A methionine on one helix of a bacterial STAS domain-containing protein marks the site explored here. A lysine and an isoleucine follow it along that helix, and nearby loops supply a tyrosine, a leucine and asparagines. The binder was a nanobody of 121 residues, edited by a script. All structures and outcomes here were computed, and none was measured.

Target sequence: MTEMFSVDVQEKDGGVVILRTHGYLNNLLGKEIISICEEKIEAGKTHFLIDFKDTQLVNSLGISILLEVIQKLQMVGGALGSFNLSPMVNKTFIIMGLDQYSNVFTDETEAVKAYLN

Starting nanobody: QVQLQESGGGLVQAGGSLRLSCAASGRTFSIEIMGWFRQAPGTEREFVAAIFWSDGSAYYADSVKGRFTISIDKAKNTVYLQMNSLKPEDTAVYYCAAVSNSKDDDGPAYWGQGTQVTVSS

Modelled complex:
Amino acid sequence: MTEMFSVDVQEKDGGVVILRTHGYLNNLLGKEIISICEEKIEAGKTHFLIDFKDTQLVNSLGISILLEVIQKLQMVGGALGSFNLSPMVNKTFIIMGLDQYSNVFTDETEAVKAYLN
Amino acid sequence: QVQLQESGGGLVQAGGSLRLSCAASGRTFSIEIMGWFRQAPGTEREFVAAIFWSDGSAYYADSVKGRFTISIDKAKNTVYLQMNSLKPEDTAVYYCAAVSNSKDDDGPAYWGQGTQVTVSS
Repeated sequence: MTEMFSVDVQEKDGGVVILRTHGYLNNLLGKEIISICEEKIEAGKTHFLIDFKDTQLVNSLGISILLEVIQKLQMVGGALGSFNLSPMVNKTFIIMGLDQYSNVFTDETEAVKAYLN
Repeated sequence: QVQLQESGGGLVQAGGSLRLSCAASGRTFSIEIMGWFRQAPGTEREFVAAIFWSDGSAYYADSVKGRFTISIDKAKNTVYLQMNSLKPEDTAVYYCAAVSNSKDDDGPAYWGQGTQVTVSS
């Protein structure tokens, strides 16, 4: 595999969509994420989670696209959450304000439980 | 567009100290974050410490808190990792990384070549 990044999409029972990202979250991976989210929103999905286990590096351009995703989800009454954040990713979330507009969970079990109800 | 050069690795006794340096050159004006990762044979590369270029805020993996200190010298585009109270489990190749927010840097993040740190018991 020669890709700089990838996203594995998993739909859970109850309609929660998990995006498992791999690689560097910059503007390119960010664009892939928002494209996937827009497609799933059109299909009626409203609650999305990002798994950062395999994304240890982010930049402000990629994170700013996640703010755009949050805005789109708010328009449909949905939410974006995240889990498995490294300390560096978590700090970037705080600097960019994502922690004020989205949920940050410790692990997948907590995250999925929060959005199933 | 950004080149990273590590130095300061070596062999040290448990309980000892080393100071790693990473100098950035090239198009450094858009660097947001610099940091250190490490990789021991047969393991995944793991986060050690990071520092934000703008305000100097520093973040550490739990395994190194209280023992390692990251700092920057903006005038030299250099990040340092002061490693104290070293343990054999700190043995690894240490990689410097830089994160940029330039649209012209659509590729991967920047990595150095790595510097070996070996802590003998």

Numbering is sequential along each chain, with no antibody scheme applied. Every edit was made to the binder and compared with the reference, the best design up to that point.

## Trial 1: E32W and A109V

E32W in CDR1 and A109V in CDR3 left predicted binding about unchanged. Trp32 gave up the glutamate's hydrogen bonds to target Ser60 and lay against that serine and Asn59. Val109 kept the alanine's contact with target Tyr24 and also reached Glu3. Gains may have offset losses, and the starting design remained the reference.

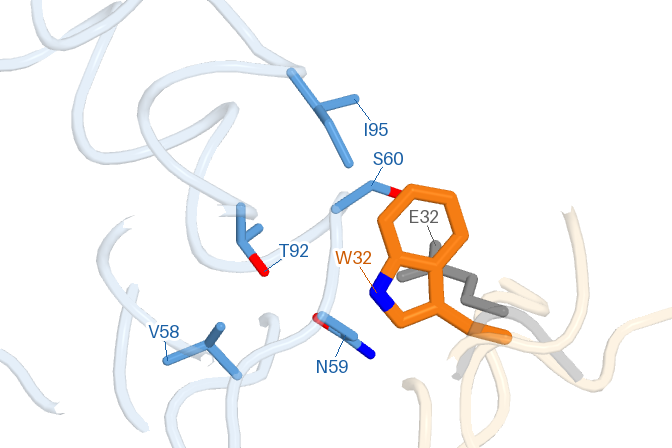
E32W near target Asn59 and Ser60, with the old side chain gray, the new one orange and target residues blue. Each close-up shows one of several predicted models, with close polar atoms joined by dashes; the discussion ignores those that don't recur across predictions.

## Trial 2: S57I and D106G

With S57I in CDR2 and D106G in CDR3, predicted affinity was essentially the same. Ile57, like the serine, only grazed target Lys91. Gly106 kept the backbone hydrogen bond to target Asn26 but lost the aspartate's bond to Asn27, suggesting that the latter was dispensable. Neither edit was kept.

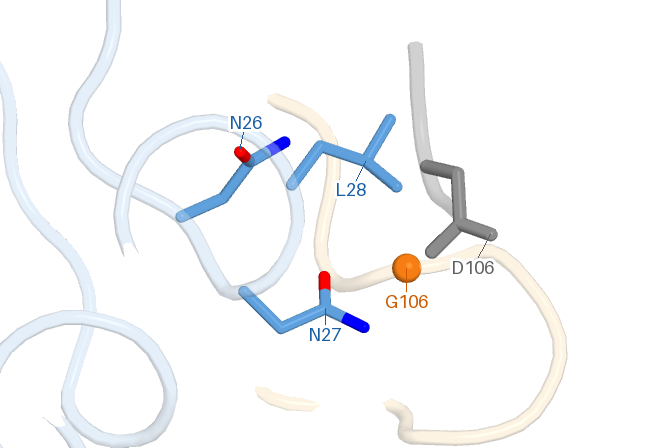
D106G beside target Asn26, Asn27 and Leu28.

## Trial 3: S100L and S102M

The CDR3 edits S100L and S102M reduced predicted binding and were discarded. The backbone of Ser100 had hydrogen-bonded to target Asn59, while Ser102 had brushed Leu61. The variant could not be placed reliably on the target, so crowding by the larger side chains is only a guess.

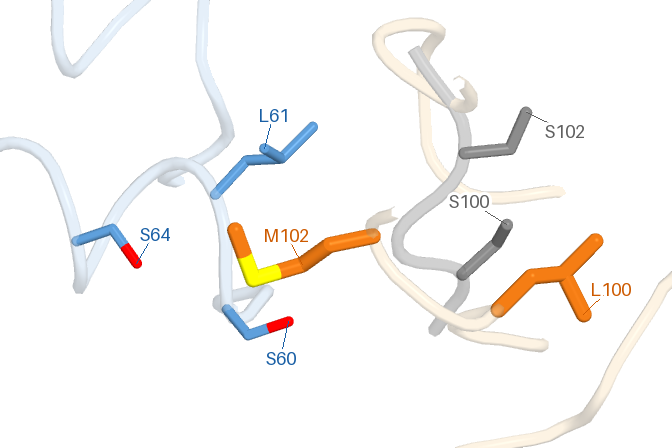
S100L and S102M with target Ser60, Leu61 and Ser64.

## Trial 4: I33L and D106N

I33L in CDR1 and D106N in CDR3 greatly improved predicted binding, and this variant became the reference. Leu33 rested on target Met88, as the isoleucine had. Asn106 preserved the hydrogen bonds to target Asn26 and Asn27 and added packing against Asn27 and Leu28. A neutral amide may settle beside a leucine more easily than a charged group does. Binder Ser57 and Trp111 also gained hydrogen bonds, to target Lys91 and Glu3 respectively, so the credit could not be divided.

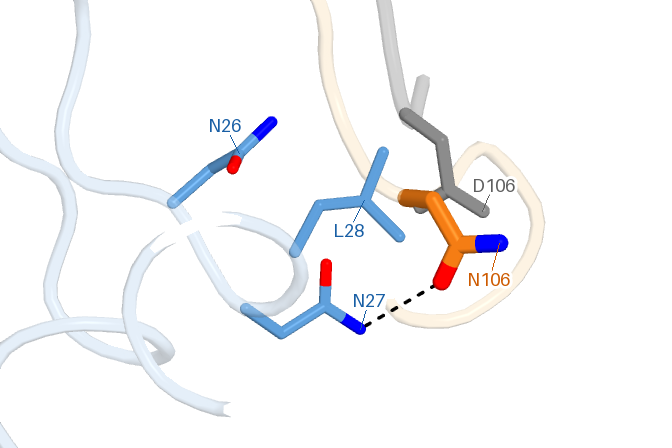
D106N next to target Asn26, Asn27 and Leu28.

## Trial 5: S57Q and A109L

Predicted affinity was much higher with S57Q in CDR2 and A109L in CDR3, and both were carried forward. Gln57 retained the serine's hydrogen bond to target Lys91 and was long enough to lie against the lysine too. Leu109 extended the alanine's contact with target Tyr24 to Leu57. Each probably buried more nonpolar surface without sacrificing an existing interaction.

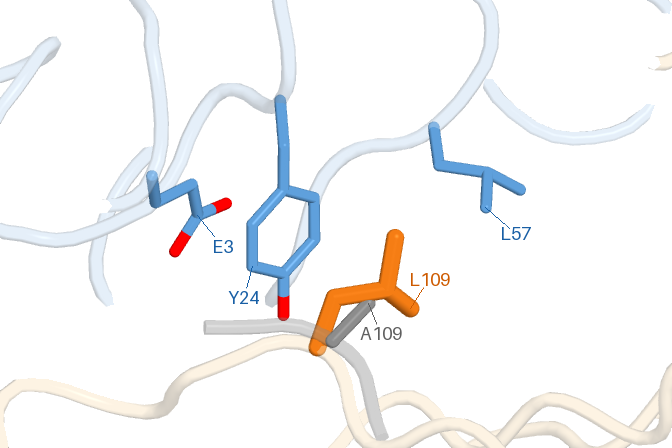
A109L among target Glu3, Tyr24 and Leu57.

## Trial 6: D55Q and P108W

D55Q in CDR2 and P108W in CDR3 were predicted to destabilize the complex severely, and both were dropped. Asp55 had formed a salt bridge with target Lys91, which neutral glutamine cannot do. Pro108 had only skimmed target Tyr24 and Asn26, though its ring may have shaped the loop. No dependable pose emerged to distinguish these explanations.

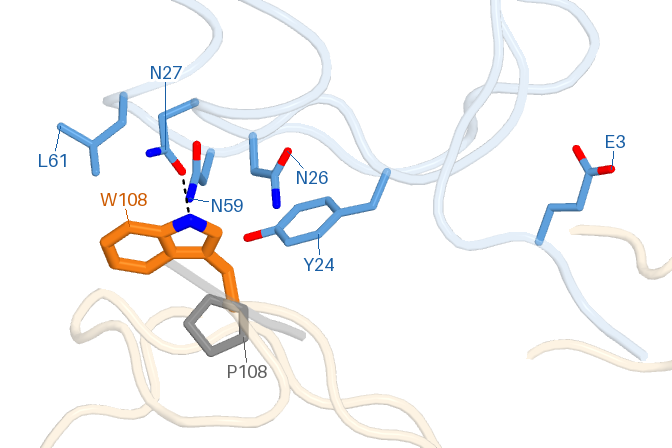
P108W with target Glu3, Tyr24, Asn26 and their neighbors.

## Trial 7: F52Y and K103N

F52Y in CDR2 and K103N in CDR3 gave lower predicted affinity, so the reference stood. Tyr52 kept the phenylalanine's packing on target Met88, Lys91 and Ile95, and added hydrogen bonds to Thr92 and the Met88 backbone. Asn103 largely lost the lysine's contact with target Leu61. That loss, or the cost of stripping water from the new hydroxyl, may have outweighed the added bonds.

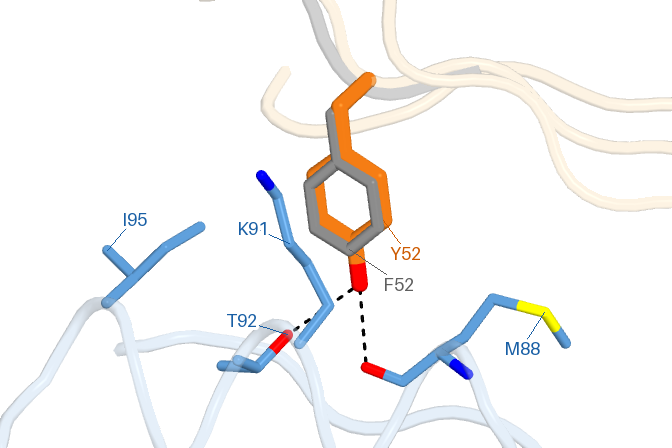
F52Y against target Met88, Lys91, Thr92 and Ile95.

## Trial 8: N106R and G107I

Predicted binding was sharply reduced by N106R and G107I, and neither was retained. Asn106 had engaged target Asn26, Asn27 and Leu28, while the Gly107 backbone had hydrogen-bonded to Tyr24, Asn26 and Asn59. Bulky side chains may have obstructed this close approach of CDR3, but the variant's placement was too uncertain to tell.

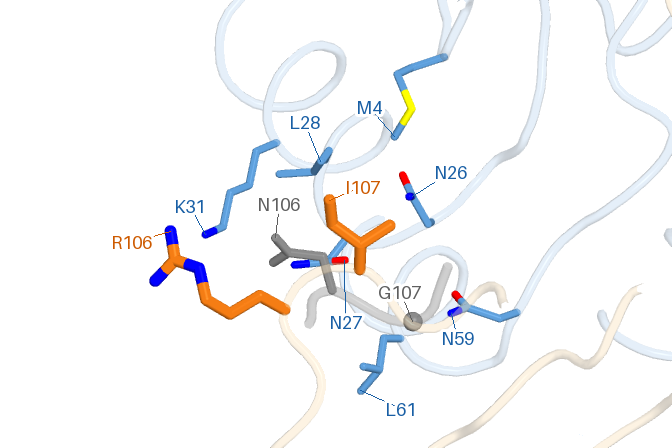
N106R and G107I near target Asn26, Asn27, Leu28 and Asn59.

## Trial 9: N106D and L109A

N106D and L109A, both returns to starting residues, made predicted affinity much lower. Asp106 still touched target Asn26 and Leu28 but let go of Asn27. Ala109 kept target Tyr24 and fell short of Leu57. The result supported Asn106 and Leu109 as a pair, and both stayed in the reference.

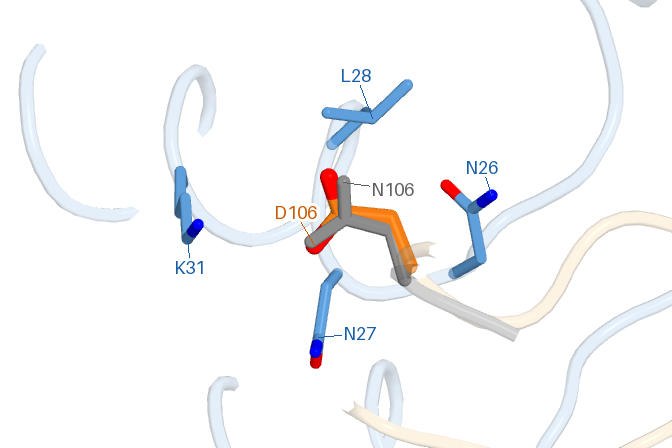
N106D with target Asn26, Asn27, Leu28 and Lys31.

## Trial 10: K103I and G107Y

The CDR3 pair K103I and G107Y was predicted to destabilize the complex and was set aside. Ile103 made only faint contact with target Leu61, where the lysine had packed. Tyr107 kept the backbone bond to target Asn26 but lost those to Tyr24 and Asn59. Binder Asn106 lost its hold on target Asn26 and Asn27, while Ser100 gained a backbone bond to Tyr24, suggesting that the loop had rearranged.

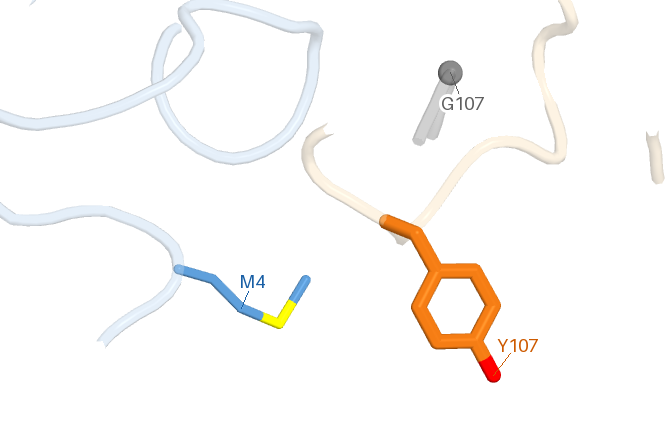
G107Y near target Met4, with the old binder overlaid on the new pose.

## Trial 11: F52L and Y59N

F52L and Y59N, both in CDR2, greatly reduced predicted binding and were rejected. Phe52 and Tyr59 had together covered target Pro87, Met88, Lys91 and Ile95. Smaller side chains probably could not replace those broad aromatic faces, although there was no trustworthy pose to check.

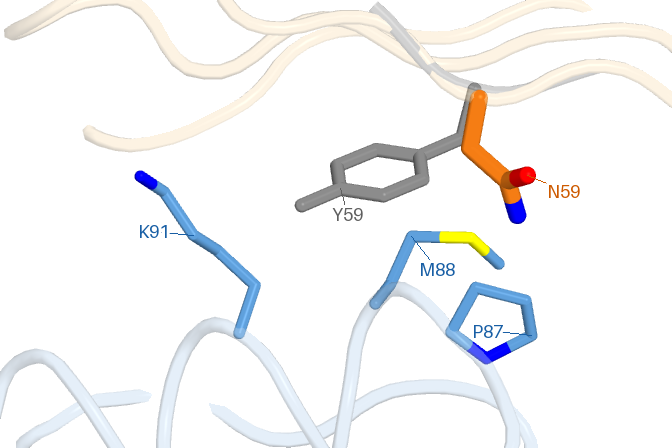
Y59N by target Pro87, Met88 and Lys91, with the variant overlaid on the earlier design's pose.

## Trial 12: N101Y and G107A

Predicted binding was roughly unchanged after N101Y and G107A in CDR3. Tyr101 packed against target Leu61, which the asparagine had only grazed, while binder Lys103 lost that contact. Ala107 kept only the backbone bond to target Asn26, and binder Asn106 parted from Asn27. The new packing may have compensated, but the reference stayed as it was.

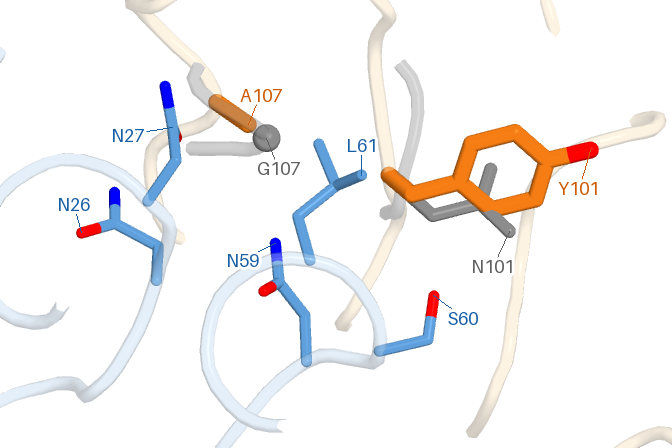
G107A and N101Y with target Asn26, Asn27, Asn59, Ser60 and Leu61.

## Trial 13: D55V and Y59T

The CDR2 edits D55V and Y59T lowered predicted affinity and were not adopted. Val55 exchanged the salt bridge to target Lys91 for a glancing contact with Ile95. Thr59 still met target Pro87 and Met88 but no longer Lys91. Both edits withdrew from the lysine, a likely cost even though binder Phe52 picked up target Thr92.

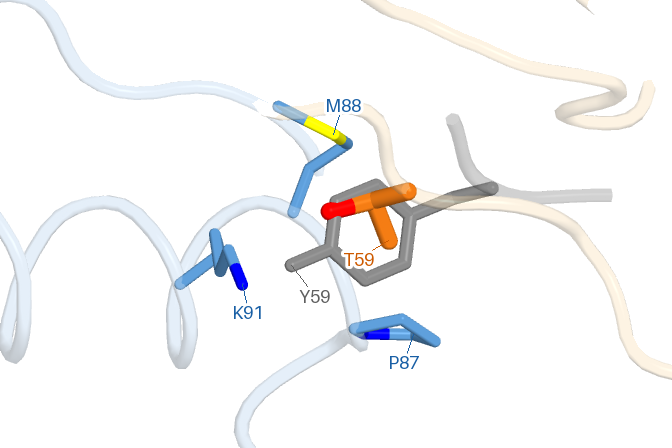
Y59T beside target Pro87, Met88 and Lys91.

## Trial 14: E32H and A50M

Combining E32H in CDR1 with A50M in CDR2 reduced predicted binding, leaving the reference in place. His32 left target Asn59 and Ser60 to hydrogen-bond with Thr92, and binder Asn101 took over the bonds to Ser60. Met50 reached target Leu57, whereas the alanine had brushed Met88. Binder Leu33 also lost its packing on target Met88, which may have been the more costly change.

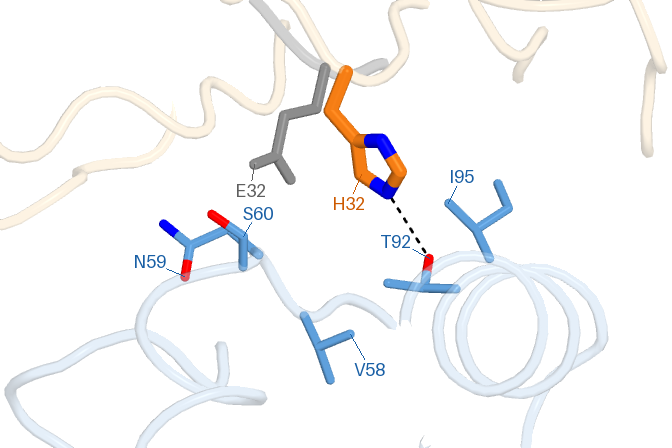
E32H among target Asn59, Ser60, Thr92 and Ile95.

## Trial 15: L33D and S102Y

L33D in CDR1 and S102Y in CDR3 were predicted to destabilize the complex greatly, and neither was kept. Asp33 hardly touched target Met88, and Tyr102 lost even the serine's light contact with Leu61. The pose shifted, and binder framework residue Phe47 also came off target Met88. A charge was probably a poor partner for this nonpolar side chain.

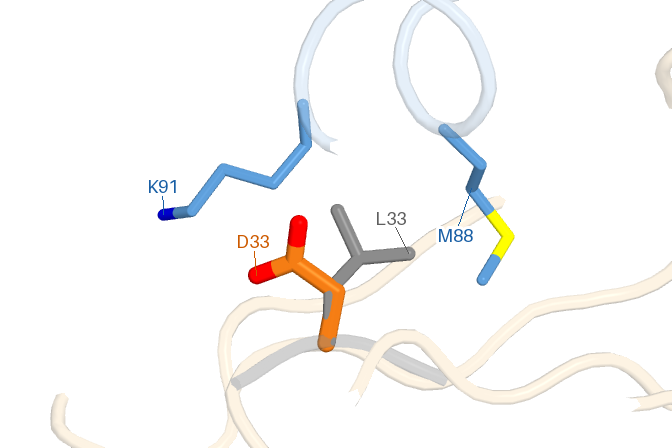
L33D near target Met88 and Lys91, with the old binder overlaid on the new pose.

## Trial 16: Y59K and S100P

Predicted affinity was far lower with Y59K in CDR2 and S100P in CDR3, so both were discarded. Lys59 replaced the ring that had covered target Pro87, Met88 and Lys91 with a charge that could repel that lysine. Proline lacks a backbone NH and may have disrupted the bond from binder position 100 to target Asn59. Without a reliable pose, both ideas remained inferences.

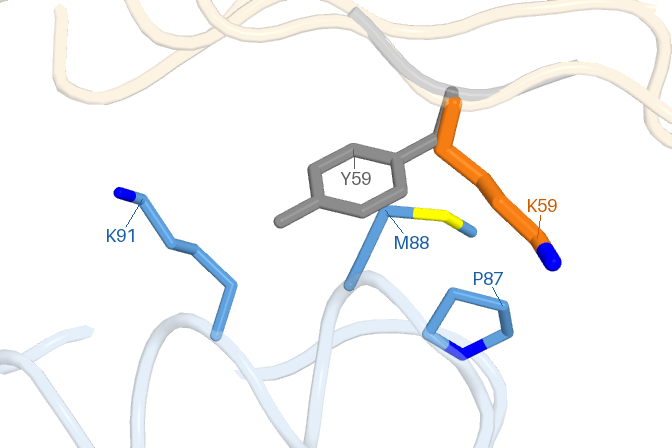
Y59K with target Pro87, Met88 and Lys91, the variant overlaid on the earlier design's pose.

## Trial 17: Y59Q and L109Y

Y59Q in CDR2 and L109Y in CDR3 strongly reduced predicted binding and were dropped. The model found no convincing placement. Glutamine removed the aromatic cover from target Pro87, Met88 and Lys91, and tyrosine may have been too large for the leucine's seat on Tyr24 and Leu57.

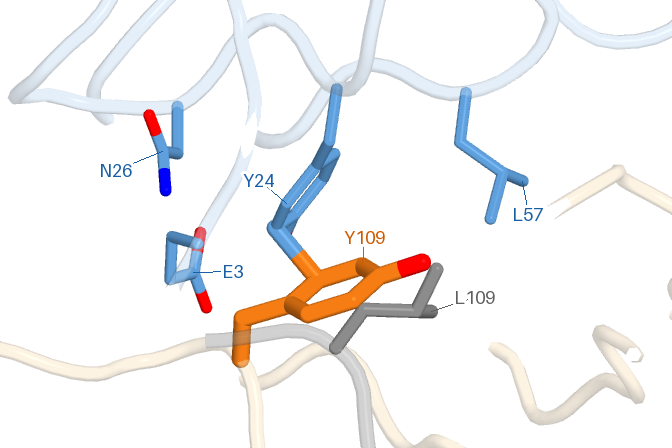
L109Y near target Glu3, Tyr24, Asn26 and Leu57.

## Trial 18: E32T and P108F

E32T in CDR1 and P108F in CDR3 gave much lower predicted affinity, and the reference held. The short Thr32 had no lasting target contact, forfeiting the glutamate's interactions with Asn59 and Ser60. Phe108 only skimmed target Tyr24, and binder Phe52 slipped off Ile95. The extra bulk apparently bought no packing to offset these losses.

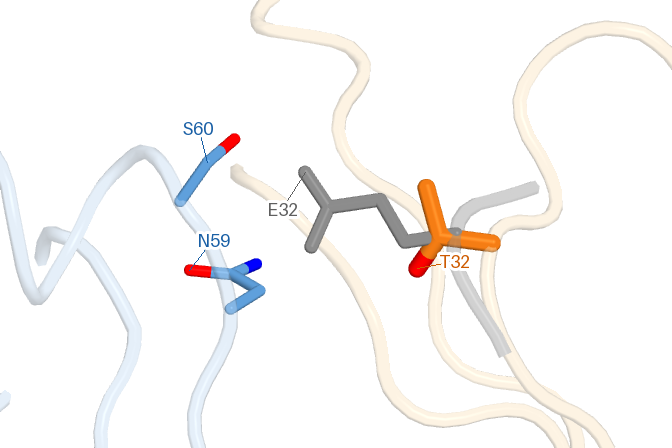
E32T beside target Asn59 and Ser60.

## Trial 19: S102D and D105I

S102D and D105I in CDR3 improved predicted binding, and both were kept. Asp102 only brushed target Leu61, like the serine, and position 105 had no steady target contact before or after. Binder Ser100 gained a backbone bond to target Tyr24, but that had also appeared in trial 10, so the contacts did not explain the gain well.

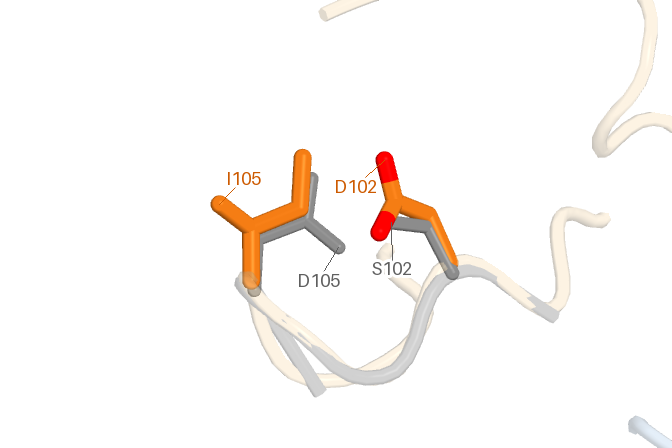
S102D and D105I, with no target residue close enough to be drawn.

## What the target wants

The best design came from trial 19 and carried I33L, S57Q, S102D, D105I, D106N and A109L. Its predicted affinity was much higher than that of the starting nanobody, and its interface was modelled with confidence.

Final nanobody: QVQLQESGGGLVQAGGSLRLSCAASGRTFSIELMGWFRQAPGTEREFVAAIFWSDGQAYYADSVKGRFTISIDKAKNTVYLQMNSLKPEDTAVYYCAAVSNDKDINGPLYWGQGTQVTVSS

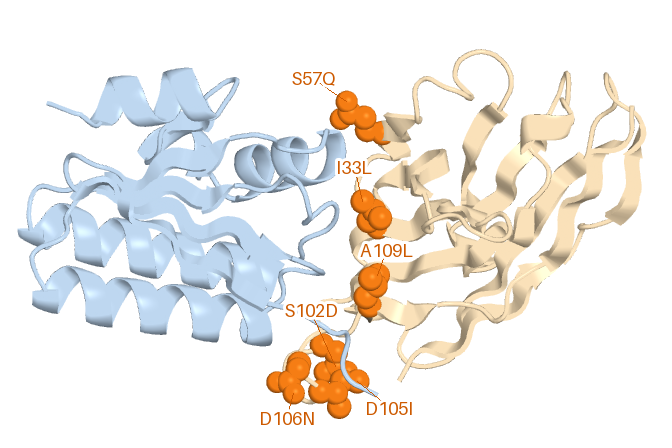
The final complex, with the target pale blue, the binder pale orange and side chains that differ from the start as orange spheres.

Because edits came in pairs, the preferences at single positions are inferences. The predictions favor nonpolar cover for target Met88, supplied by binder Leu33, Phe47, Ala50, Phe52 and Tyr59. They also favor surrounding target Lys91 with an acid at binder position 55, a long polar side chain at 57 and aromatic rings at 52 and 59.

On the target's loops, the predictions favor a medium aliphatic residue at binder position 109, joining Val99 against target Tyr24 and Leu57. Binder Ser100, Asn106 and a small residue at 107, ideally glycine, suit the backbone hydrogen bonding to target Tyr24, Asn26 and Asn59. Binder Glu32 suits target Ser60, although a variant with tryptophan there held level, and the long side chain of Lys103 suits target Leu61.

The predictions argue against putting a charge at binder position 33, removing the acid at 55, replacing Tyr59, or introducing bulky residues at 100, 107 and 108. Overall, they favor modest edits that add packing while preserving the hydrogen bonds already in place.